Mutating a nanobody against BolA-like protein 3

The target is BolA-like protein 3 from amniotes, a small mitochondrial protein involved in iron-sulfur cluster assembly.

Target sequence: MFASQTEGELKVTQVLKEKFPRATAIKVTDISGGCGAMYEIKIESEEFKEKRTVQQHQMVNQALKEEIKGMHGLRIFTSVPKH

The binder is a nanobody of 119 residues, starting from this sequence: QVQLVESGGGLVQAGGSLRLSCAASGITGGLYYMGWYRQAPGKERELVAGINSYSGSTYYADSVKGRFTISRDNAKNTVYLQMNSLKPEDTAVYYCAALLYEDLSSLYWGQGTQVTVSS

Folding the sequences together gives this model.
């Protein structure tokens, strides 16, 4: 379950931790069969508070701009931590 | 209501060409990603080619590189897959899929178009 991650999944996760230091949960899954062509990202952070869904997703896209050049679809799920 | 409609499938002899189209309607805010997937009988669906409007990049599976070309007409919200030098192993149902800028968590699928390549 959580034991096996690809190099691409780990790299994307590391970048998200650096760009969203207040994130409380980050999960990155390669959904292209290991090819790194498409990732599903689940990220929970206070930084998304009071932002519209499109704004939250844009923050994630921008954070990954350099690391995923020449990429690839990102399926993005964002959420705000509960109190 | 978002709808994706594929067209252009059919029967073609090996070495031939087909052009698939995927027209998106009911779109708000534009297309972020469109991809072509295929599924042969008894096999899992696989990503064949993709185009991302945010990054400007394209992706091709190794099995189709140099033979297939994905392209997009932004004005029509339509994506194309030009399939050249077709082989019998390209036989499958081809599906388009899309992610929209308004909600990148929702992946939409078309109903598919059959491509059959005879020897």

The site on the target combines a helical face (including H57, Q58, N61 and Q62), a turn around M71 and H72, and strands carrying M38 and G73 to F77. Residues are numbered sequentially along each chain, without an antibody numbering scheme. Nothing here is measured: the structures are predicted, and each effect comes from comparing the computed interfaces. Every step mutates the current lead, which at first is the starting design.

1. What happens with Y33→F in CDR1 and S55→N in CDR2? Predicted affinity is lower. The binder's Y33 rests against target M38, while its S55 only grazes target M71. The variant cannot be placed reliably, so there are no new contacts to read, and the loss could come from either the missing hydroxyl or the larger amide. Neither mutation is kept.

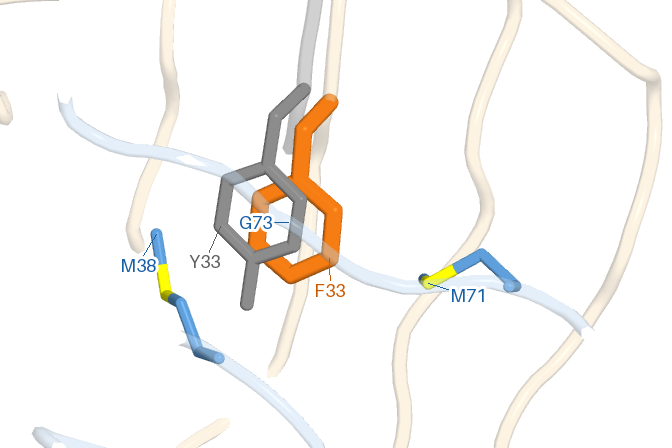
Y33→F near target M38, M71 and G73, with the old side chain in gray, the new one in orange and target residues in blue. These views use one predicted model apiece and draw its polar contacts as dashes; some don't hold up in repeat predictions, and the text doesn't count them.

2. What does Y101→F do in CDR3? Predicted affinity is about the same. The tyrosine only brushes target V54, and the phenylalanine brushes V54 and Q58. A hydroxyl with no partner on the target probably costs little to remove. The current lead keeps Y101.

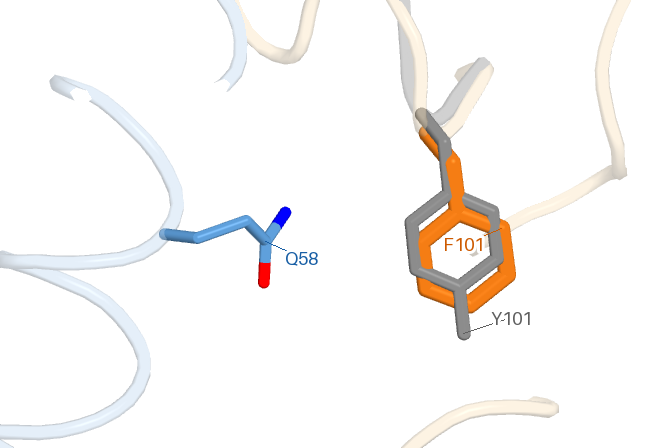
Y101→F beside target Q58.

3. How does Y32→A in CDR1 affect the complex? It is predicted to destabilize it severely. The binder's Y32 hydrogen-bonds to target N61 and lies against both N61 and L74, joining the helix and the strand. No dependable arrangement emerges for the variant. A methyl group presumably can neither fill that space nor supply the bond, and Y32 stays.

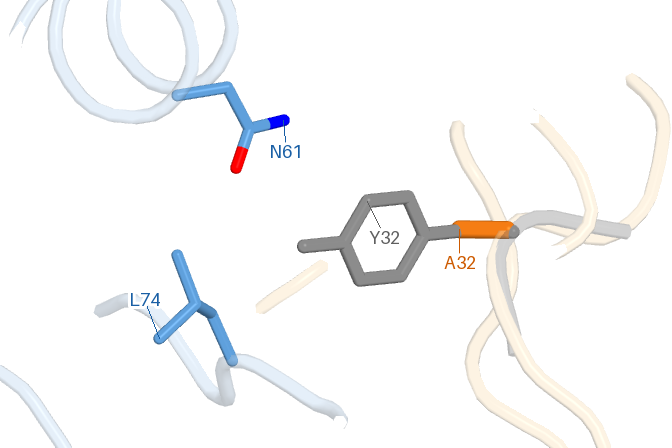
Y32→A, overlaid on the earlier pose, with target N61 and L74.

4. What follows from L104→I and S105→E in CDR3? Predicted affinity is far lower. Both original residues form backbone-to-backbone hydrogen bonds with target I76. The binder's L104 also bonds through its backbone to target H57 and nestles against H57 and I76, while S105 bonds to target R75 and touches F77. The variant has no trustworthy pose. Branching near the backbone or a longer, charged side chain might upset this close pairing, and both are discarded.

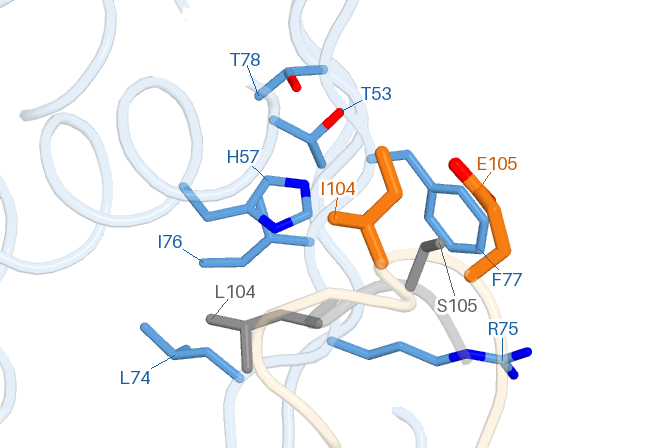
L104→I and S105→E, overlaid on the earlier pose, with target H57 and L74 to T78.

5. What is the effect of Y33→G in CDR1 with N52→S in CDR2? The pair is predicted to destabilize the complex greatly, and its placement is uncertain. Glycine removes the ring that meets target M38 and makes the loop more flexible. Serine may be too short for the hydrogen bond from the binder's N52 to the backbone of target H72. Either could explain the result, and the current lead is unchanged.

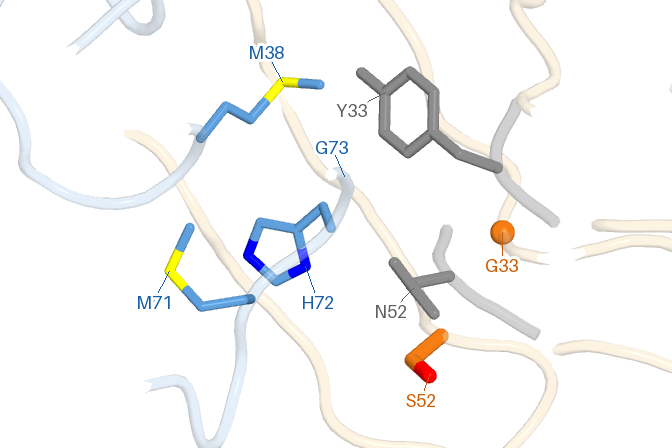
N52→S and Y33→G with target M38, M71, H72 and G73.

6. How does the binder fare with Y32→F in CDR1 and S57→R in CDR2? Its predicted affinity is much lower, with no reliable binding geometry. Phenylalanine keeps the ring but cannot hydrogen-bond to target N61. Arginine puts a long, positive side chain where the binder's small S57 bonds to the backbone of target M71. The two effects cannot be separated, and neither mutation goes forward.

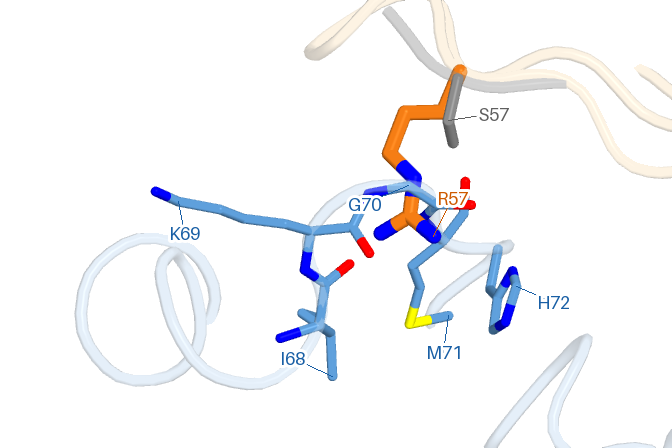
S57→R, overlaid on the earlier pose, with target I68 to H72.

7. What about Y32→L and S57→F at the same positions? These are predicted to destabilize the complex heavily and leave the pose unresolved. Leucine has no polar group for target N61, and phenylalanine has none for the backbone of target M71. Hydrophobic bulk seems a poor substitute for at least one of these hydrogen bonds. Both tyrosine and serine remain.

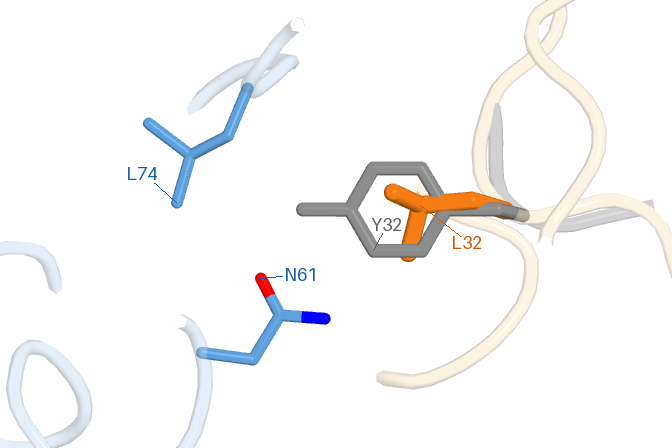
Y32→L, overlaid on the earlier pose, with target N61 and L74.

8. What does Y59→W do in CDR2? It is predicted to stabilize the complex. The tyrosine touches target A37, whereas the tryptophan also reaches target C35 and H72. The broader ring system plausibly covers more surface by spanning two of the target's loops. This variant becomes the current lead.

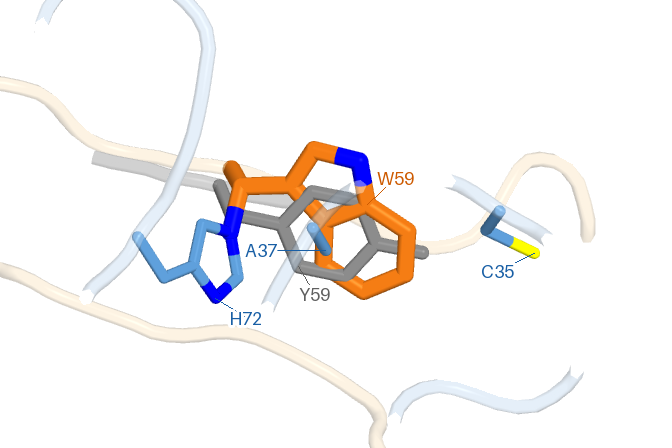
Y59→W with target C35, A37 and H72.

9. What comes of S105→Y in CDR3? Predicted affinity is far lower, and the variant finds no convincing position. The serine lies along the target strand, touching F77 and bonding through its backbone to R75 and I76. Tyrosine has the same backbone groups, so the likely problem is a ring too large to let them approach. With step 4, this suggests a preference for a small residue, and S105 is retained.

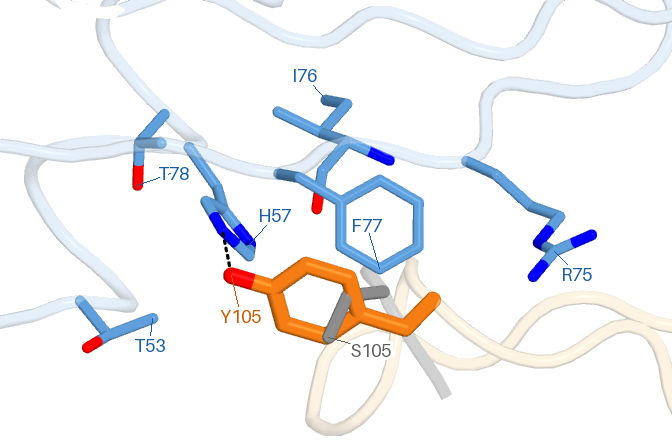
S105→Y with target T53, H57 and R75 to T78.

10. What results from Y54→I in CDR2 and Y101→A in CDR3? Together they are predicted to destabilize the complex sharply, leaving no credible pose. The binder's Y54 lies against target N61 and I68 and hydrogen-bonds to Q62, while its Y101 only skims target V54 and Q58. Losing the ring at 54 looks the costlier change, but the pair cannot establish that. Both are dropped.

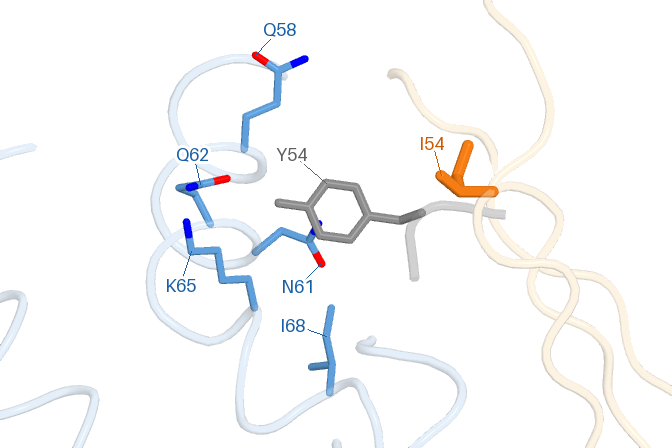
Y54→I with target Q58, N61, Q62, K65 and I68.

11. How does L104→F in CDR3 change the picture? Predicted affinity is much lower. The leucine fits against target H57 and I76, with its backbone bonded to both. The variant's geometry is too uncertain to inspect, but a wide, rigid ring may crowd this space and pull the backbone from its partners. The current lead stands.

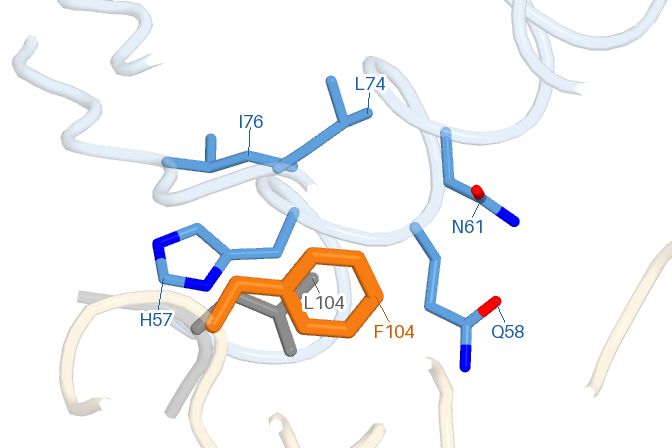
L104→F with target H57, Q58, N61, L74 and I76.

12. What is the outcome of N52→H in CDR2? The mutation is predicted to destabilize the complex strongly, with no dependable pose. The binder's N52 touches target H72 and hydrogen-bonds to its backbone. Histidine can also donate a hydrogen bond, but its ring is bulkier and presents the donor differently, so the contact probably depends on shape as well as polarity. N52 stays.

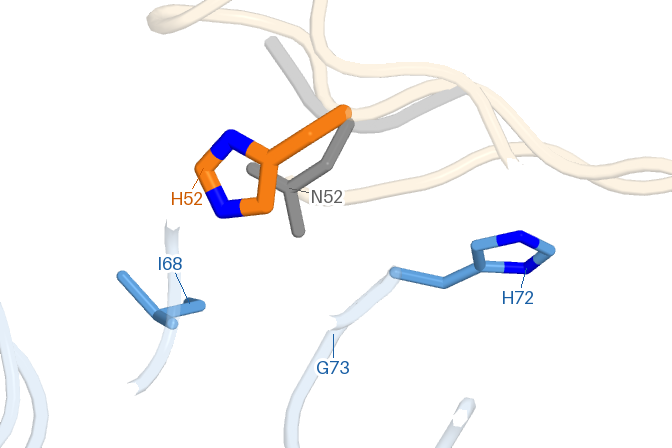
N52→H, overlaid on the earlier pose, with target I68, H72 and G73.

13. What do Y33→Q in CDR1 and L99→T in CDR3 do together? Predicted affinity is far lower, and the binder's placement is unclear. Its Y33 now contacts target M38 and H72, and its L99 contacts target M38 and R75. Both replacements are smaller and more polar, which may leave the hydrophobic methionine poorly covered. Neither can be blamed alone, and neither is kept.

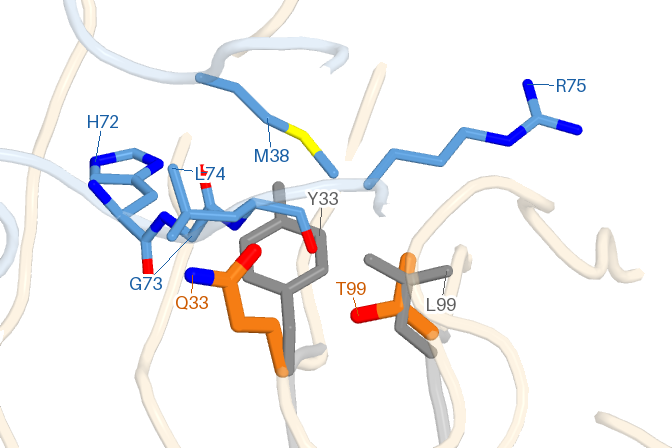
Y33→Q and L99→T, overlaid on the earlier pose, with target M38 and H72 to R75.

14. What happens with L104→Q in CDR3? Predicted affinity is higher. Glutamine preserves leucine's contacts and backbone bonds with target H57 and I76, and adds hydrogen bonds to target Q58, N61 and the L74 backbone. A slender chain ending in an amide apparently reaches polar groups that leucine cannot satisfy. Elsewhere, the binder's Y33 gains a bond to target H72, its S57 switches from the backbone of target M71 to that of K69, and its S105 loses the bond to target I76. The current lead now carries W59 and Q104.

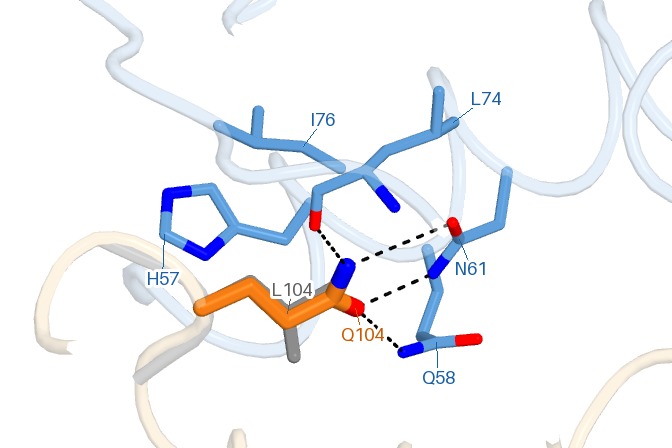
L104→Q with target H57, Q58, N61, L74 and I76.

15. What does Y33→F in CDR1 do by itself? It is predicted to destabilize the complex. Phenylalanine still meets target M38 but loses both the contact and the hydrogen bond with target H72, and the binder's framework residue L47 also parts from H72. Added contacts from the binder's W59 to target C35 and its Y101 to target V54 do not compensate. The hydroxyl appears to matter, which may also help explain step 1, so Y33 is retained.

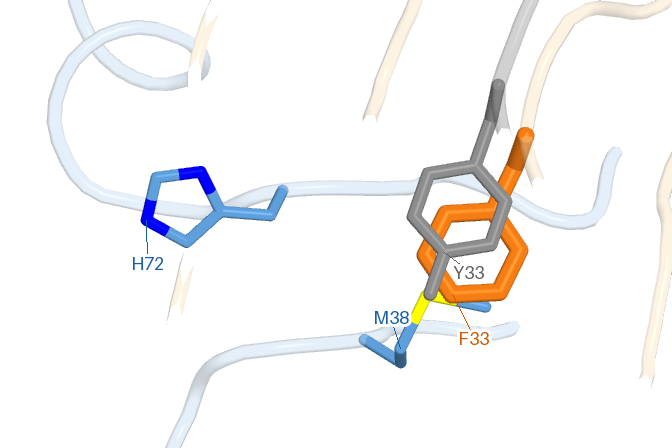
Y33→F with target M38 and H72.

16. How does Y101→F in CDR3 behave in this background? Predicted affinity is essentially unchanged. The tyrosine rests on target Q58, while phenylalanine lightly touches target V54 and Q58. The binder also loses its L47 contact with target H72, its S57 bond to the target K69 backbone and its Q104 bond to target Q58. The contacts do not explain why these losses cost so little. The current lead keeps Y101.

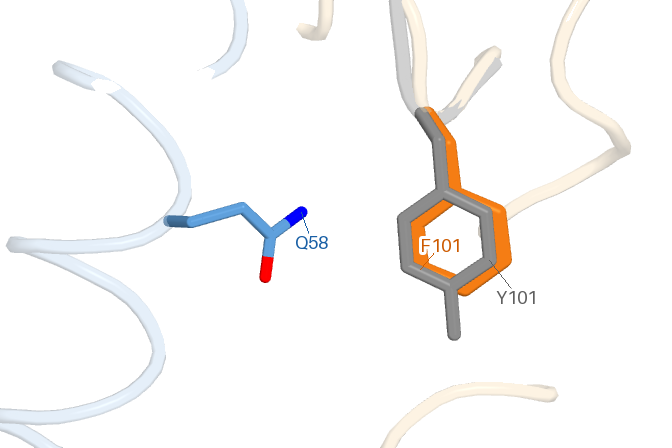
Y101→F next to target Q58.

17. What follows from Y54→F in CDR2 and L107→I in CDR3? The pair is predicted to stabilize the complex. Phenylalanine gives up tyrosine's hydrogen bonds to target N61 and Q62, yet lies against N61, Q62, K65 and I68, suggesting that the ring matters more than the hydroxyl. Isoleucine settles against target R75, which leucine only grazed. Meanwhile, the binder's L99 leaves R75 and its Q104 loses the bond to target Q58. The gain cannot be assigned to either mutation, and both enter the current lead.

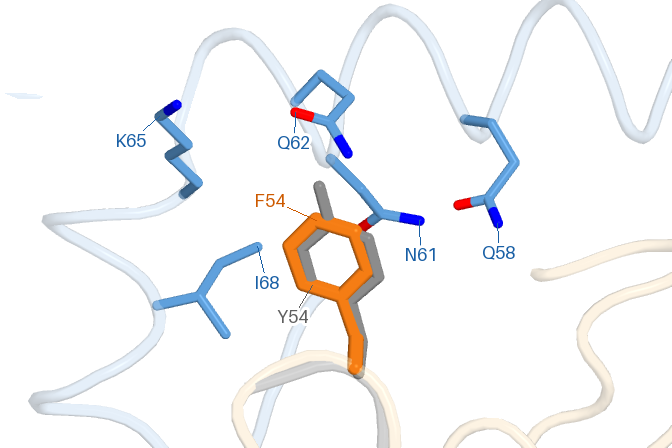
Y54→F with target Q58, N61, Q62, K65 and I68.

18. What is the effect of Q104→E in CDR3? Predicted affinity is far lower, and no reliable pose remains. The glutamine hydrogen-bonds to target N61 and the L74 backbone. Glutamate has nearly the same shape but cannot donate a hydrogen bond from its side chain, and it probably forces a negative charge against a backbone carbonyl. Even uncharged leucine is better tolerated. Q104 stays.

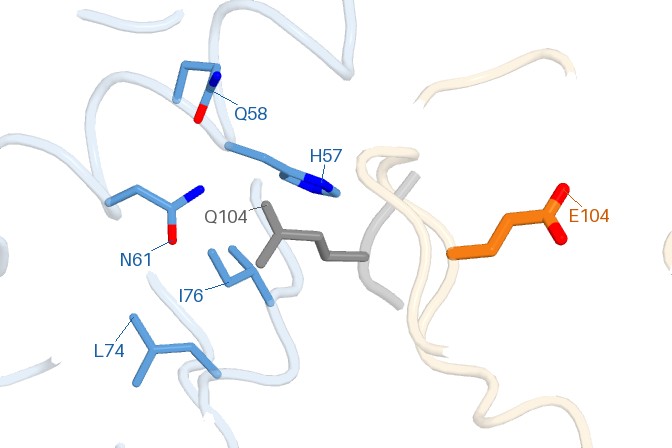
Q104→E, overlaid on the earlier pose, with target H57, Q58, N61, L74 and I76.

19. What comes of N52→D in CDR2 with S106→T in CDR3? They are predicted to destabilize the complex severely, and the pose is undetermined. Aspartate lacks the amide donor with which the binder's N52 probably bonds to the backbone of target H72. The binder's S106 has only slight contact with target R75, making position 52 the likelier cause, though threonine's extra methyl cannot be ruled out. Neither is adopted.

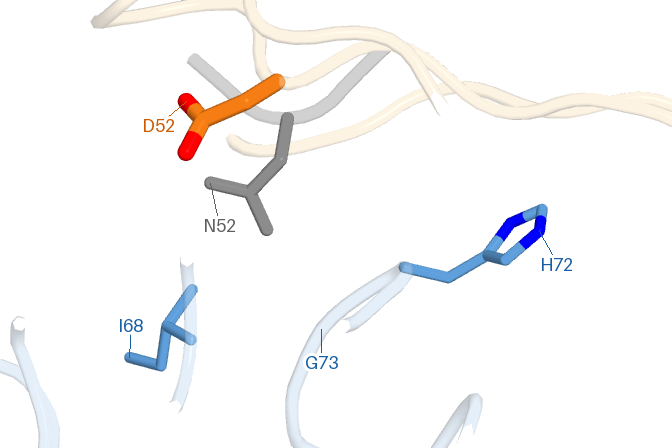
N52→D, overlaid on the earlier pose, with target I68, H72 and G73.

The best design overall is the one from step 17, carrying Y54→F, Y59→W, L104→Q and L107→I. Its interface is modelled with confidence, and its predicted affinity is far higher than that of the starting design.

Final sequence: QVQLVESGGGLVQAGGSLRLSCAASGITGGLYYMGWYRQAPGKERELVAGINSFSGSTWYADSVKGRFTISRDNAKNTVYLQMNSLKPEDTAVYYCAALLYEDQSSIYWGQGTQVTVSS

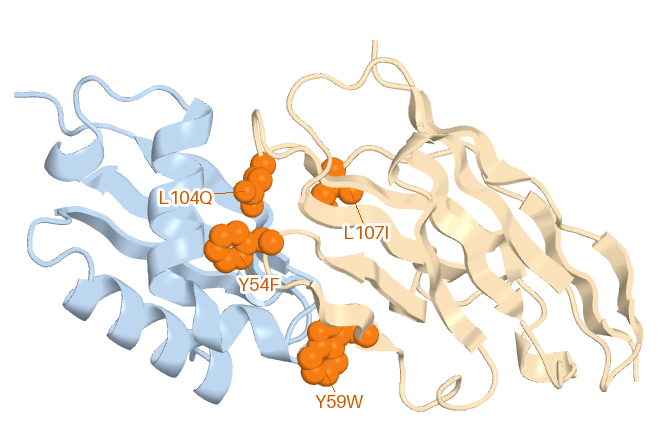
The whole final complex, with the target in pale blue, the binder in pale orange and the side chains that differ from the start as orange spheres.

Along the target's H57, N61 and L74 to F77, the predictions favor a close-fitting CDR3 with its backbone bonded to the target. Binder position 104 does best with glutamine, a neutral hydrogen-bond donor, and 105 with a small serine. Tyrosine at binder position 32 ties target N61 to the strand at G73 and L74.

Around target M38 and H72, they favor tyrosine with its hydroxyl at binder position 33, asparagine at 52 and a broad tryptophan at 59. In the final model, that tryptophan covers target K69 to H72 and bonds to the backbone of K69 and M71. An aromatic ring at binder position 54 suits the target's N61 to I68 surface, and isoleucine at 107 suits target R75, though these two are supported only as a pair. Binder position 101 accepts either tyrosine or phenylalanine.

The predictions disfavor a ring or a negative charge at binder position 104, a bulky ring at 105, histidine at 52, alanine at 32 and loss of the hydroxyl at 33. Large residues at 57 and threonine at 99 also call for caution, although they appear only alongside other mutations.